We start with a nanobody modelled against a Rap1a immunity protein domain-containing protein from Halieaceae.

The target sequence: MNRLIIAAAWLFASISTQAALTVDGYRDMQAKHGEDNEVLEIQVGMYVDGLLDGLFMISRDLPEEKRGWCIPDDEEITLDLALELFKEELSVRNAEYTEFSELGIQVPFSLVMVDALQRHYPCKS

The starting nanobody: QVQLQESGGGLVQAGGSLRLSCAASERDDSILLMGWFRQAPGREREFLAQIELFTSSTYYAESVKDRTTISRDNAKNTVYLEMNNLNADDTGIYFCAALKITKGRYRELVLYWGQGTQVTVSS

Folding the sequences together gives this model.
Amino acid sequence: MNRLIIAAAWLFASISTQAALTVDGYRDMQAKHGEDNEVLEIQVGMYVDGLLDGLFMISRDLPEEKRGWCIPDDEEITLDLALELFKEELSVRNAEYTEFSELGIQVPFSLVMVDALQRHYPCKS
Amino acid sequence: QVQLQESGGGLVQAGGSLRLSCAASERDDSILLMGWFRQAPGREREFLAQIELFTSSTYYAESVKDRTTISRDNAKNTVYLEMNNLNADDTGIYFCAALKITKGRYRELVLYWGQGTQVTVSS
Repeated sequence: MNRLIIAAAWLFASISTQAALTVDGYRDMQAKHGEDNEVLEIQVGMYVDGLLDGLFMISRDLPEEKRGWCIPDDEEITLDLALELFKEELSVRNAEYTEFSELGIQVPFSLVMVDALQRHYPCKS
Repeated sequence: QVQLQESGGGLVQAGGSLRLSCAASERDDSILLMGWFRQAPGREREFLAQIELFTSSTYYAESVKDRTTISRDNAKNTVYLEMNNLNADDTGIYFCAALKITKGRYRELVLYWGQGTQVTVSS
């Protein structure tokens, strides 16, 4: 495995976006590196941990009707669970995300994560 | 229903620059990102650039990133496309697009298109 190519790809993706991870960026990294890429999994994990920390910290200060999700007090959203929900959300809307990708539109990873949380943890109202 | 209005197209000399504007018809906080596309005669619509309205994060097509800038006016849902060093291959119809999240029982992403503005690059 060429470590310089992997490092350049990550650095290039970071420089290119200079912001958040996108759905296409995530899919591209998975397609290129497969299941044996621990460095990629760590980088995605660090991004998702930061994203979840921010989302949950902000949601604590919002009234229930504005949060959009309601996580039971006895449930913890782990990294693995969050990624599972994210992948499920992509699958549910596969046709839409395929259309956006073919057009070149870069959908933020965070937008899909929010949609996944809201679908899986609806608030009672 | 968001309405998008492009402006700034027209005839431009090769080597020159263009500056296009796209205004959404009203302030609509459910618009997540806006972008620019173009379509040359006989070709498929090509992505150029996008900007996320909440974060101002930008993305550019690799083929144009060295000479293209997308920006926004924070006071309005207006985005701009600047492109420098134009050549004949840049001739085409330039479209603005907006990706909006719809309100309802389930959130859905819907893509809206402007009417397009013609840009013609003369040699």

Every structure here is computed rather than measured, as is every verdict on whether a mutation helps, hurts or leaves binding alone. Residues are numbered sequentially along each chain, without an antibody scheme.

The nanobody uses both its loops and its framework. Its Leu33, Phe37 and Leu111 gather around target Ile105, while its Gln50 and Tyr59 hydrogen-bond to the target backbone. From CDR3, Leu99 and Leu109 rest on target Phe100, and Arg107 forms a salt bridge with target Asp115. Keep in mind that each chain has a Leu111. This is our first working design.

## Variant 1: Gln50Tyr

Gln50Tyr, in CDR2, makes predicted affinity far lower. The glutamine lies against target Gln106 and hydrogen-bonds to its backbone. With tyrosine, the model finds no reliable placement for the nanobody. Perhaps the rigid ring cannot fit where the slender amide does.

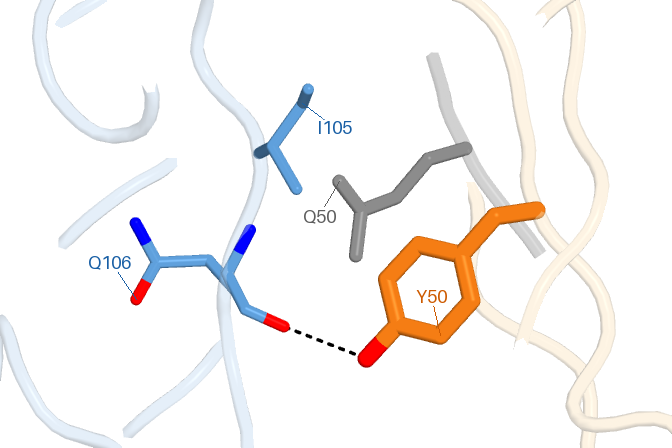
Gln50Tyr beside target Ile105 and Gln106, with the old side chain gray, the new one orange and target residues blue. Here and below, any dashes link polar atoms that lie close in one sampled model; the text counts only contacts that most of the models share.

## Variant 2: Leu99Ser+Leu109Gln+Leu111Val

Leu99Ser+Leu109Gln+Leu111Val is predicted to be severely damaging. Between them, these CDR3 leucines cover target Tyr97, Phe100, Ile105 and Leu111. Smaller or more polar replacements plausibly leave that hydrophobic surface poorly covered, but the complex becomes uncertain and we cannot single out one mutation.

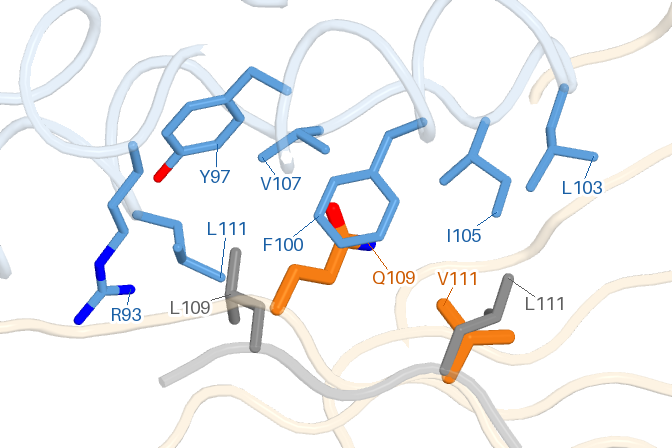
Leu109Gln and Leu111Val laid onto the earlier pose, near target Tyr97, Phe100, Ile105 and Leu111.

## Variant 3: Tyr106Pro

Tyr106Pro, in CDR3, outperforms the working design in silico and is carried forward. Both residues only graze target Arg119, and binder Leu109 loses contact with target Tyr97, so contacts do not explain the gain. Proline restricts the backbone and may favor a suitable loop shape.

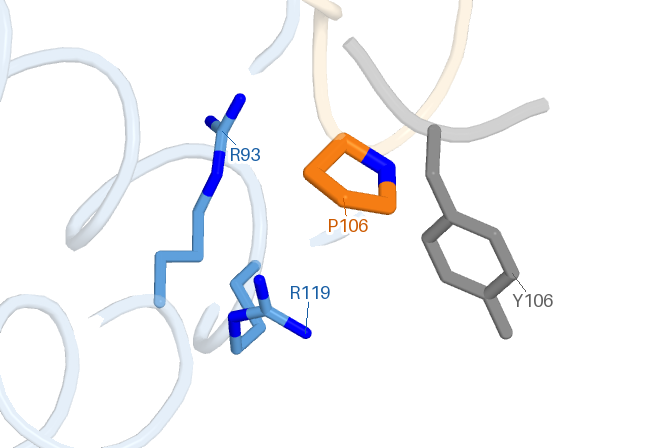
Tyr106Pro with target Arg93 and Arg119.

## Variant 4: Leu111Ala

With Leu111Ala in CDR3, the nanobody is far less likely to bind, by the model. The leucine presses against target Ile105, and trimming it to a methyl group leaves no dependable pose. This mutation comes alone, which suggests that hydrophobic reach matters here.

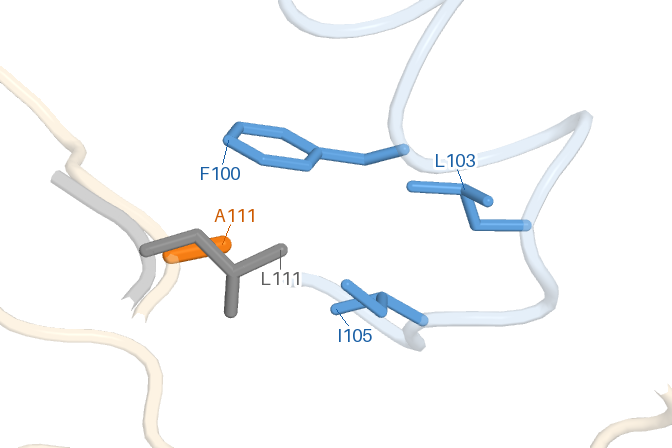
Leu111Ala with target Phe100, Leu103 and Ile105.

## Variant 5: Leu32Asp+Tyr59Asp+Leu109Ser

Leu32Asp+Tyr59Asp+Leu109Ser, spanning all three CDRs, is predicted to be tolerated, without gain. The nanobody shifts. Its Ser109 gives up target Leu111 but hydrogen-bonds to target Arg93 and Glu96, its Asp32 trades target Pro108 for Leu111, and its Asp59 keeps only target Gln106. New polar bonds may offset lost packing. The working design stays.

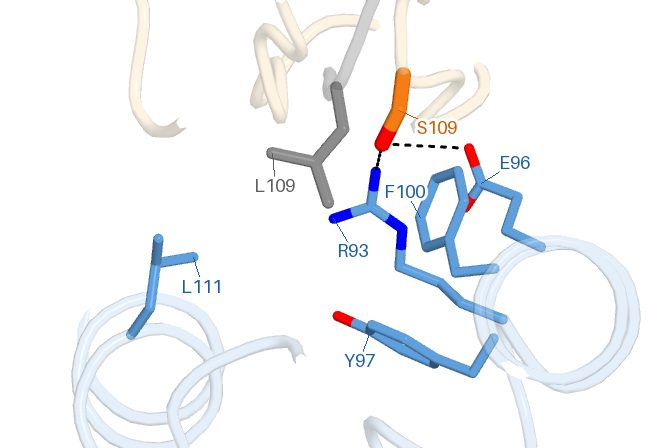
Leu109Ser with target Arg93, Glu96, Phe100 and Leu111.

## Variant 6: Leu32Ile

Leu32Ile, in CDR1, gives higher predicted affinity, so we keep it. In the working design, leucine rests on target Pro108, whereas isoleucine merely brushes target Leu111. Elsewhere, binder Arg105 gains a hydrogen bond to the backbone of target Glu65. The local contacts offer no clear explanation.

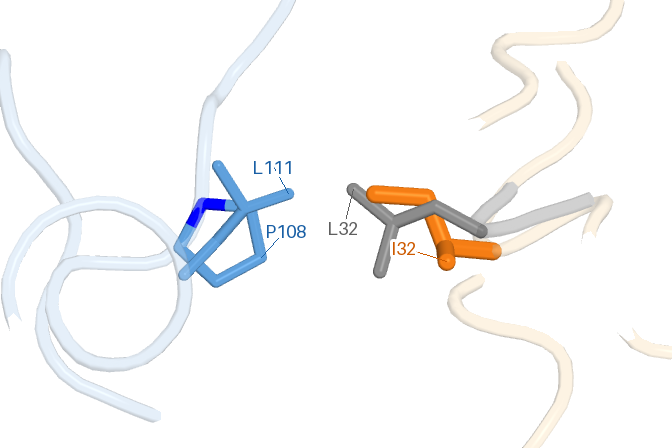
Leu32Ile with target Pro108 and Leu111.

## Variant 7: Glu52Leu+Thr55Ser+Ile101Leu

Glu52Leu+Thr55Ser+Ile101Leu leaves predicted affinity about the same and is set aside. In CDR2, Leu52 settles onto target Pro108, while position 55 has no lasting contact either way. In CDR3, Leu101 touches target Leu111 more lightly than isoleucine does, and Arg105 loses its bond to target Glu65.

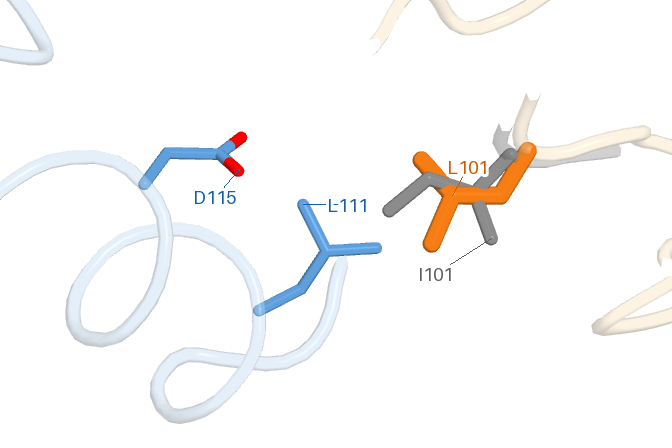
Ile101Leu with target Leu111 and Asp115.

## Variant 8: Arg105Pro

Arg105Pro, in CDR3, roughly matches the working design in silico and is not adopted. Arginine bonds to the backbone of target Glu65 and leans on target Gln118, while proline makes no steady contact. Those interactions therefore seem dispensable.

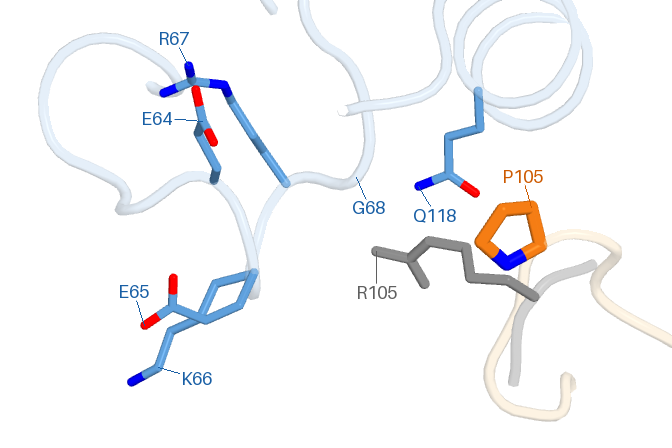
Arg105Pro with target Glu65, Gly68 and Gln118.

## Variant 9: Glu52Asp+Ser57Gly+Arg107Leu

For Glu52Asp+Ser57Gly+Arg107Leu, predicted affinity is much lower. The CDR2 positions hardly meet the target before or after. In CDR3, Leu107 still makes backbone hydrogen bonds but cannot form arginine's salt bridge with target Asp115. That loss is a plausible cause, though it is not isolated, and binder Leu33 also leaves target Ile105.

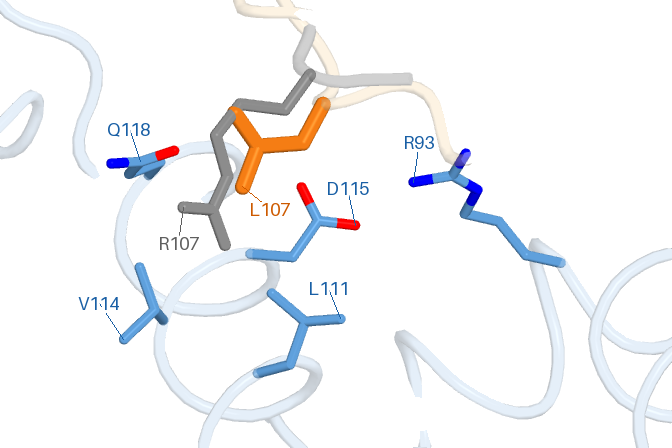
Arg107Leu with target Arg93, Val114 and Asp115.

## Variant 10: Glu52Leu

Glu52Leu alone is predicted to be neutral. Glutamate skims target Pro108, and leucine sits against its nonpolar ring. The pairing makes chemical sense, but an added contact need not improve a design, and we retain glutamate.

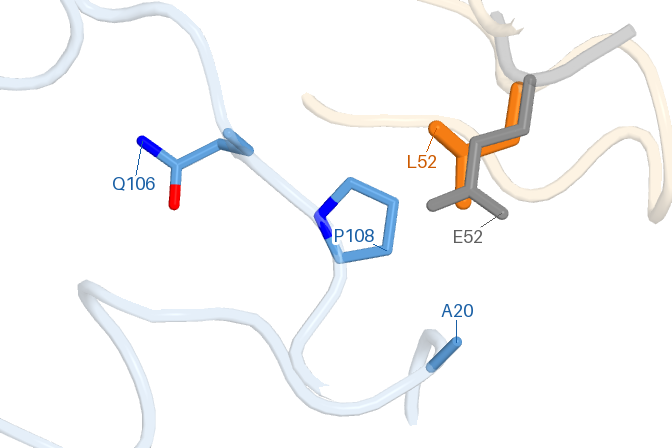
Glu52Leu with target Ala20, Gln106 and Pro108.

## Variant 11: Ile101Leu+Arg105Pro+Leu109Pro

Ile101Leu+Arg105Pro+Leu109Pro, all in CDR3, is predicted to be advantageous and becomes the working design. Binder Leu101 stays on target Leu111, and binder Pro105 meets target Gly68 and Gln118. Binder Pro109 keeps target Phe100 and Leu111, adds Tyr97, and makes a backbone hydrogen bond to target Arg93.

The neighbors adjust too. Binder Arg107 exchanges several contacts for a backbone bond to target Gln118, and binder Glu108 lies against target Arg93, though near the like-charged Glu89. The prolines may shape the loop to this surface. Only Leu109Pro is new to us, but the credit belongs to the combination.

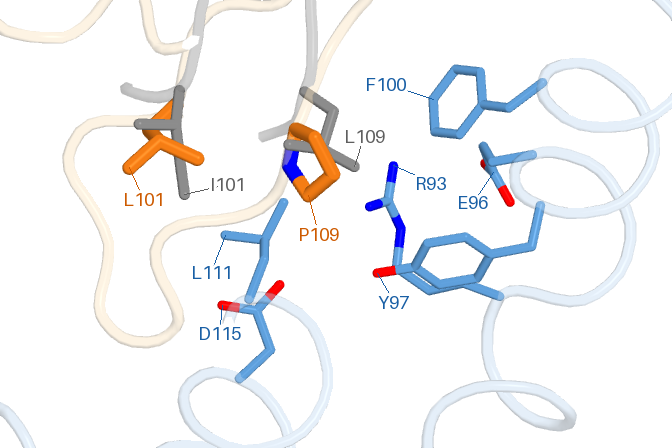
Leu109Pro and Ile101Leu with target Arg93, Tyr97, Phe100 and Leu111.

## Variant 12: Glu52Leu

Glu52Leu, now on the updated working design, leaves the nanobody about as likely to bind, by the model. Leucine again makes fuller contact with target Pro108, and binder Pro106 reaches target Asp115. Neither brings an evident benefit, so glutamate stays.

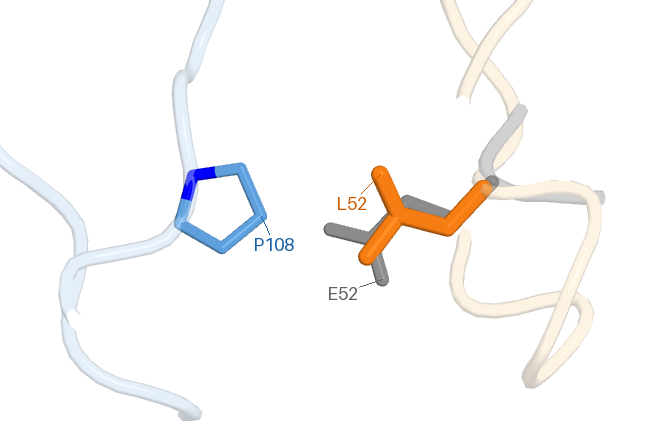
Glu52Leu beside target Pro108.

## Variant 13: Leu101Phe+Glu108Tyr+Pro109Glu

Leu101Phe+Glu108Tyr+Pro109Glu underperforms in silico. Within CDR3, Phe101 loses target Leu111, and Tyr108 forfeits a salt bridge with target Arg119. Binder Glu109 gains one with target Arg93 but puts negative charge near target Asp115. Neighboring contacts with target Gly68 and Gln118 also vanish, suggesting that the whole loop sits less well.

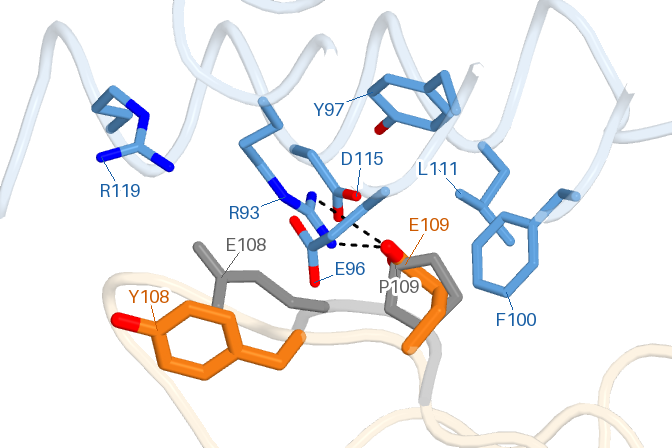
Pro109Glu and Glu108Tyr with target Arg93, Asp115 and Arg119.

## Variant 14: Glu52Phe+Leu99Gln+Pro106Phe

Glu52Phe+Leu99Gln+Pro106Phe is much less likely to bind, by the model. In the working design, Leu99 covers target Phe100 and Pro106 now rests on target Arg119, but this variant cannot be placed with confidence. A polar residue at 99 again accompanies a large drop, although either phenylalanine could contribute.

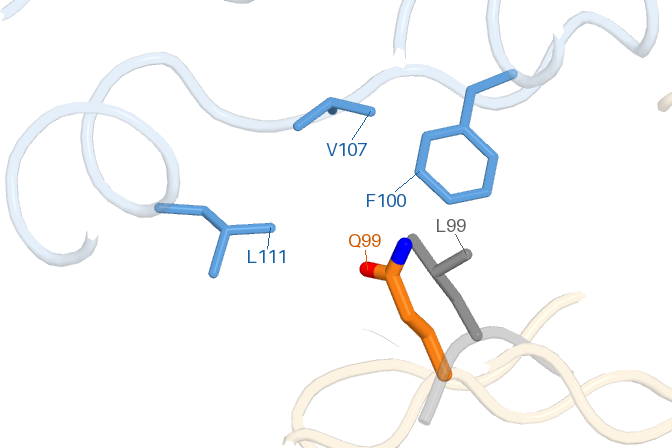
Leu99Gln with target Phe100, Val107 and Leu111.

## Variant 15: Pro106Gln

With Pro106Gln, predicted affinity is lower. Glutamine keeps contact with target Arg119 and even adds a hydrogen bond. However, binder Pro105 leaves target Gly68 and Gln118, and the backbone bond of binder Arg107 moves from target Gln118 to Arg93. As with the tyrosine comparison, proline's advantage seems to lie in loop shape.

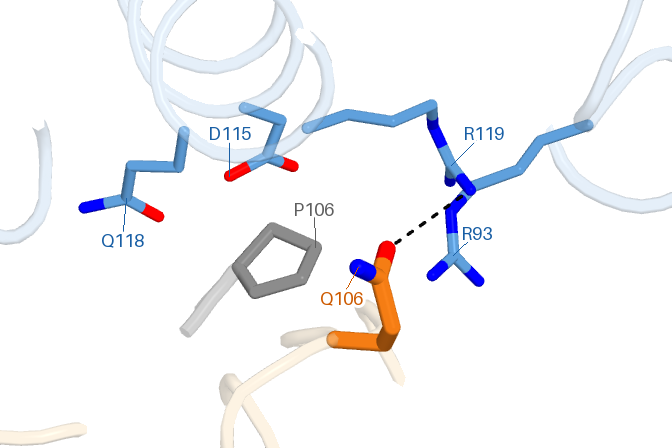
Pro106Gln with target Arg93, Gln118 and Arg119.

## Variant 16: Leu33Ile+Arg107Pro+Leu111Tyr

Leu33Ile+Arg107Pro+Leu111Tyr underperforms by a wide margin in silico. Both binder leucines ordinarily touch target Ile105, and binder Arg107 makes a backbone bond to target Gln118. No trustworthy complex emerges, so disturbed packing and a distorted CDR3 both remain possible causes.

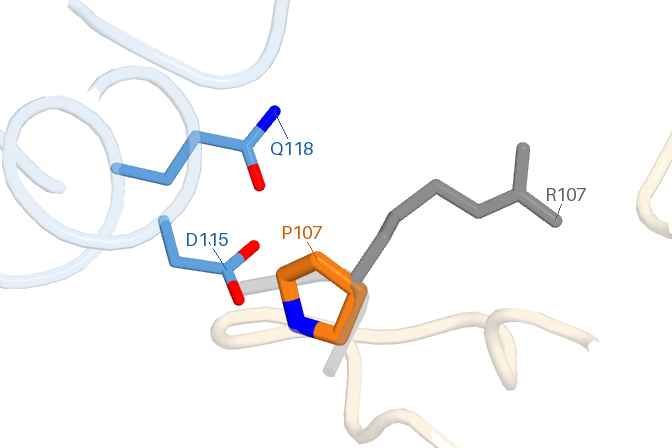
Arg107Pro with target Asp115 and Gln118.

## What this target wants

The best design overall carries Leu32Ile+Ile101Leu+Arg105Pro+Tyr106Pro+Leu109Pro. Its interface is confidently modelled, and its predicted affinity is far higher than the starting nanobody's.

Its sequence: QVQLQESGGGLVQAGGSLRLSCAASERDDSIILMGWFRQAPGREREFLAQIELFTSSTYYAESVKDRTTISRDNAKNTVYLEMNNLNADDTGIYFCAALKLTKGPPREPVLYWGQGTQVTVSS

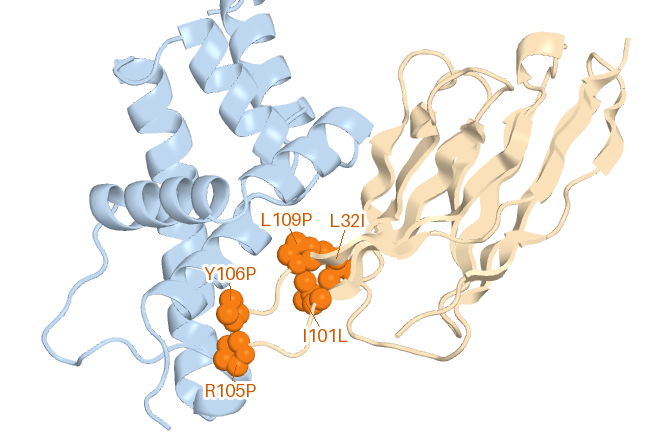
The whole final complex, with the target pale blue, the binder pale orange and side chains that differ from the start as orange spheres.

The predictions favor hydrophobic cover over the target stretch from Phe100 to Ile105, supplied by binder Leu33, Leu99 and Leu111 alongside the unmutated framework aromatics Phe37, Phe47 and Trp113. The evidence is clearest for Leu111. Nearby, they prefer glutamine to tyrosine at binder position 50, facing the backbone of target Gln106, and isoleucine to leucine at 32.

Along the target's helices, they favor a proline-rich CDR3. Pro106 has support on its own, and Pro105 and Pro109 only together with Leu101. Binder Arg107 and Glu108 seem worth keeping, though neither is changed alone, while leucine at 52 adds contact without predicted benefit.

By the model, avoid shrinking binder Leu111, putting a bulky ring at 50, or trading Pro106 for an extra hydrogen bond. More tentatively, avoid polar residues at 99 and negative charge at 109.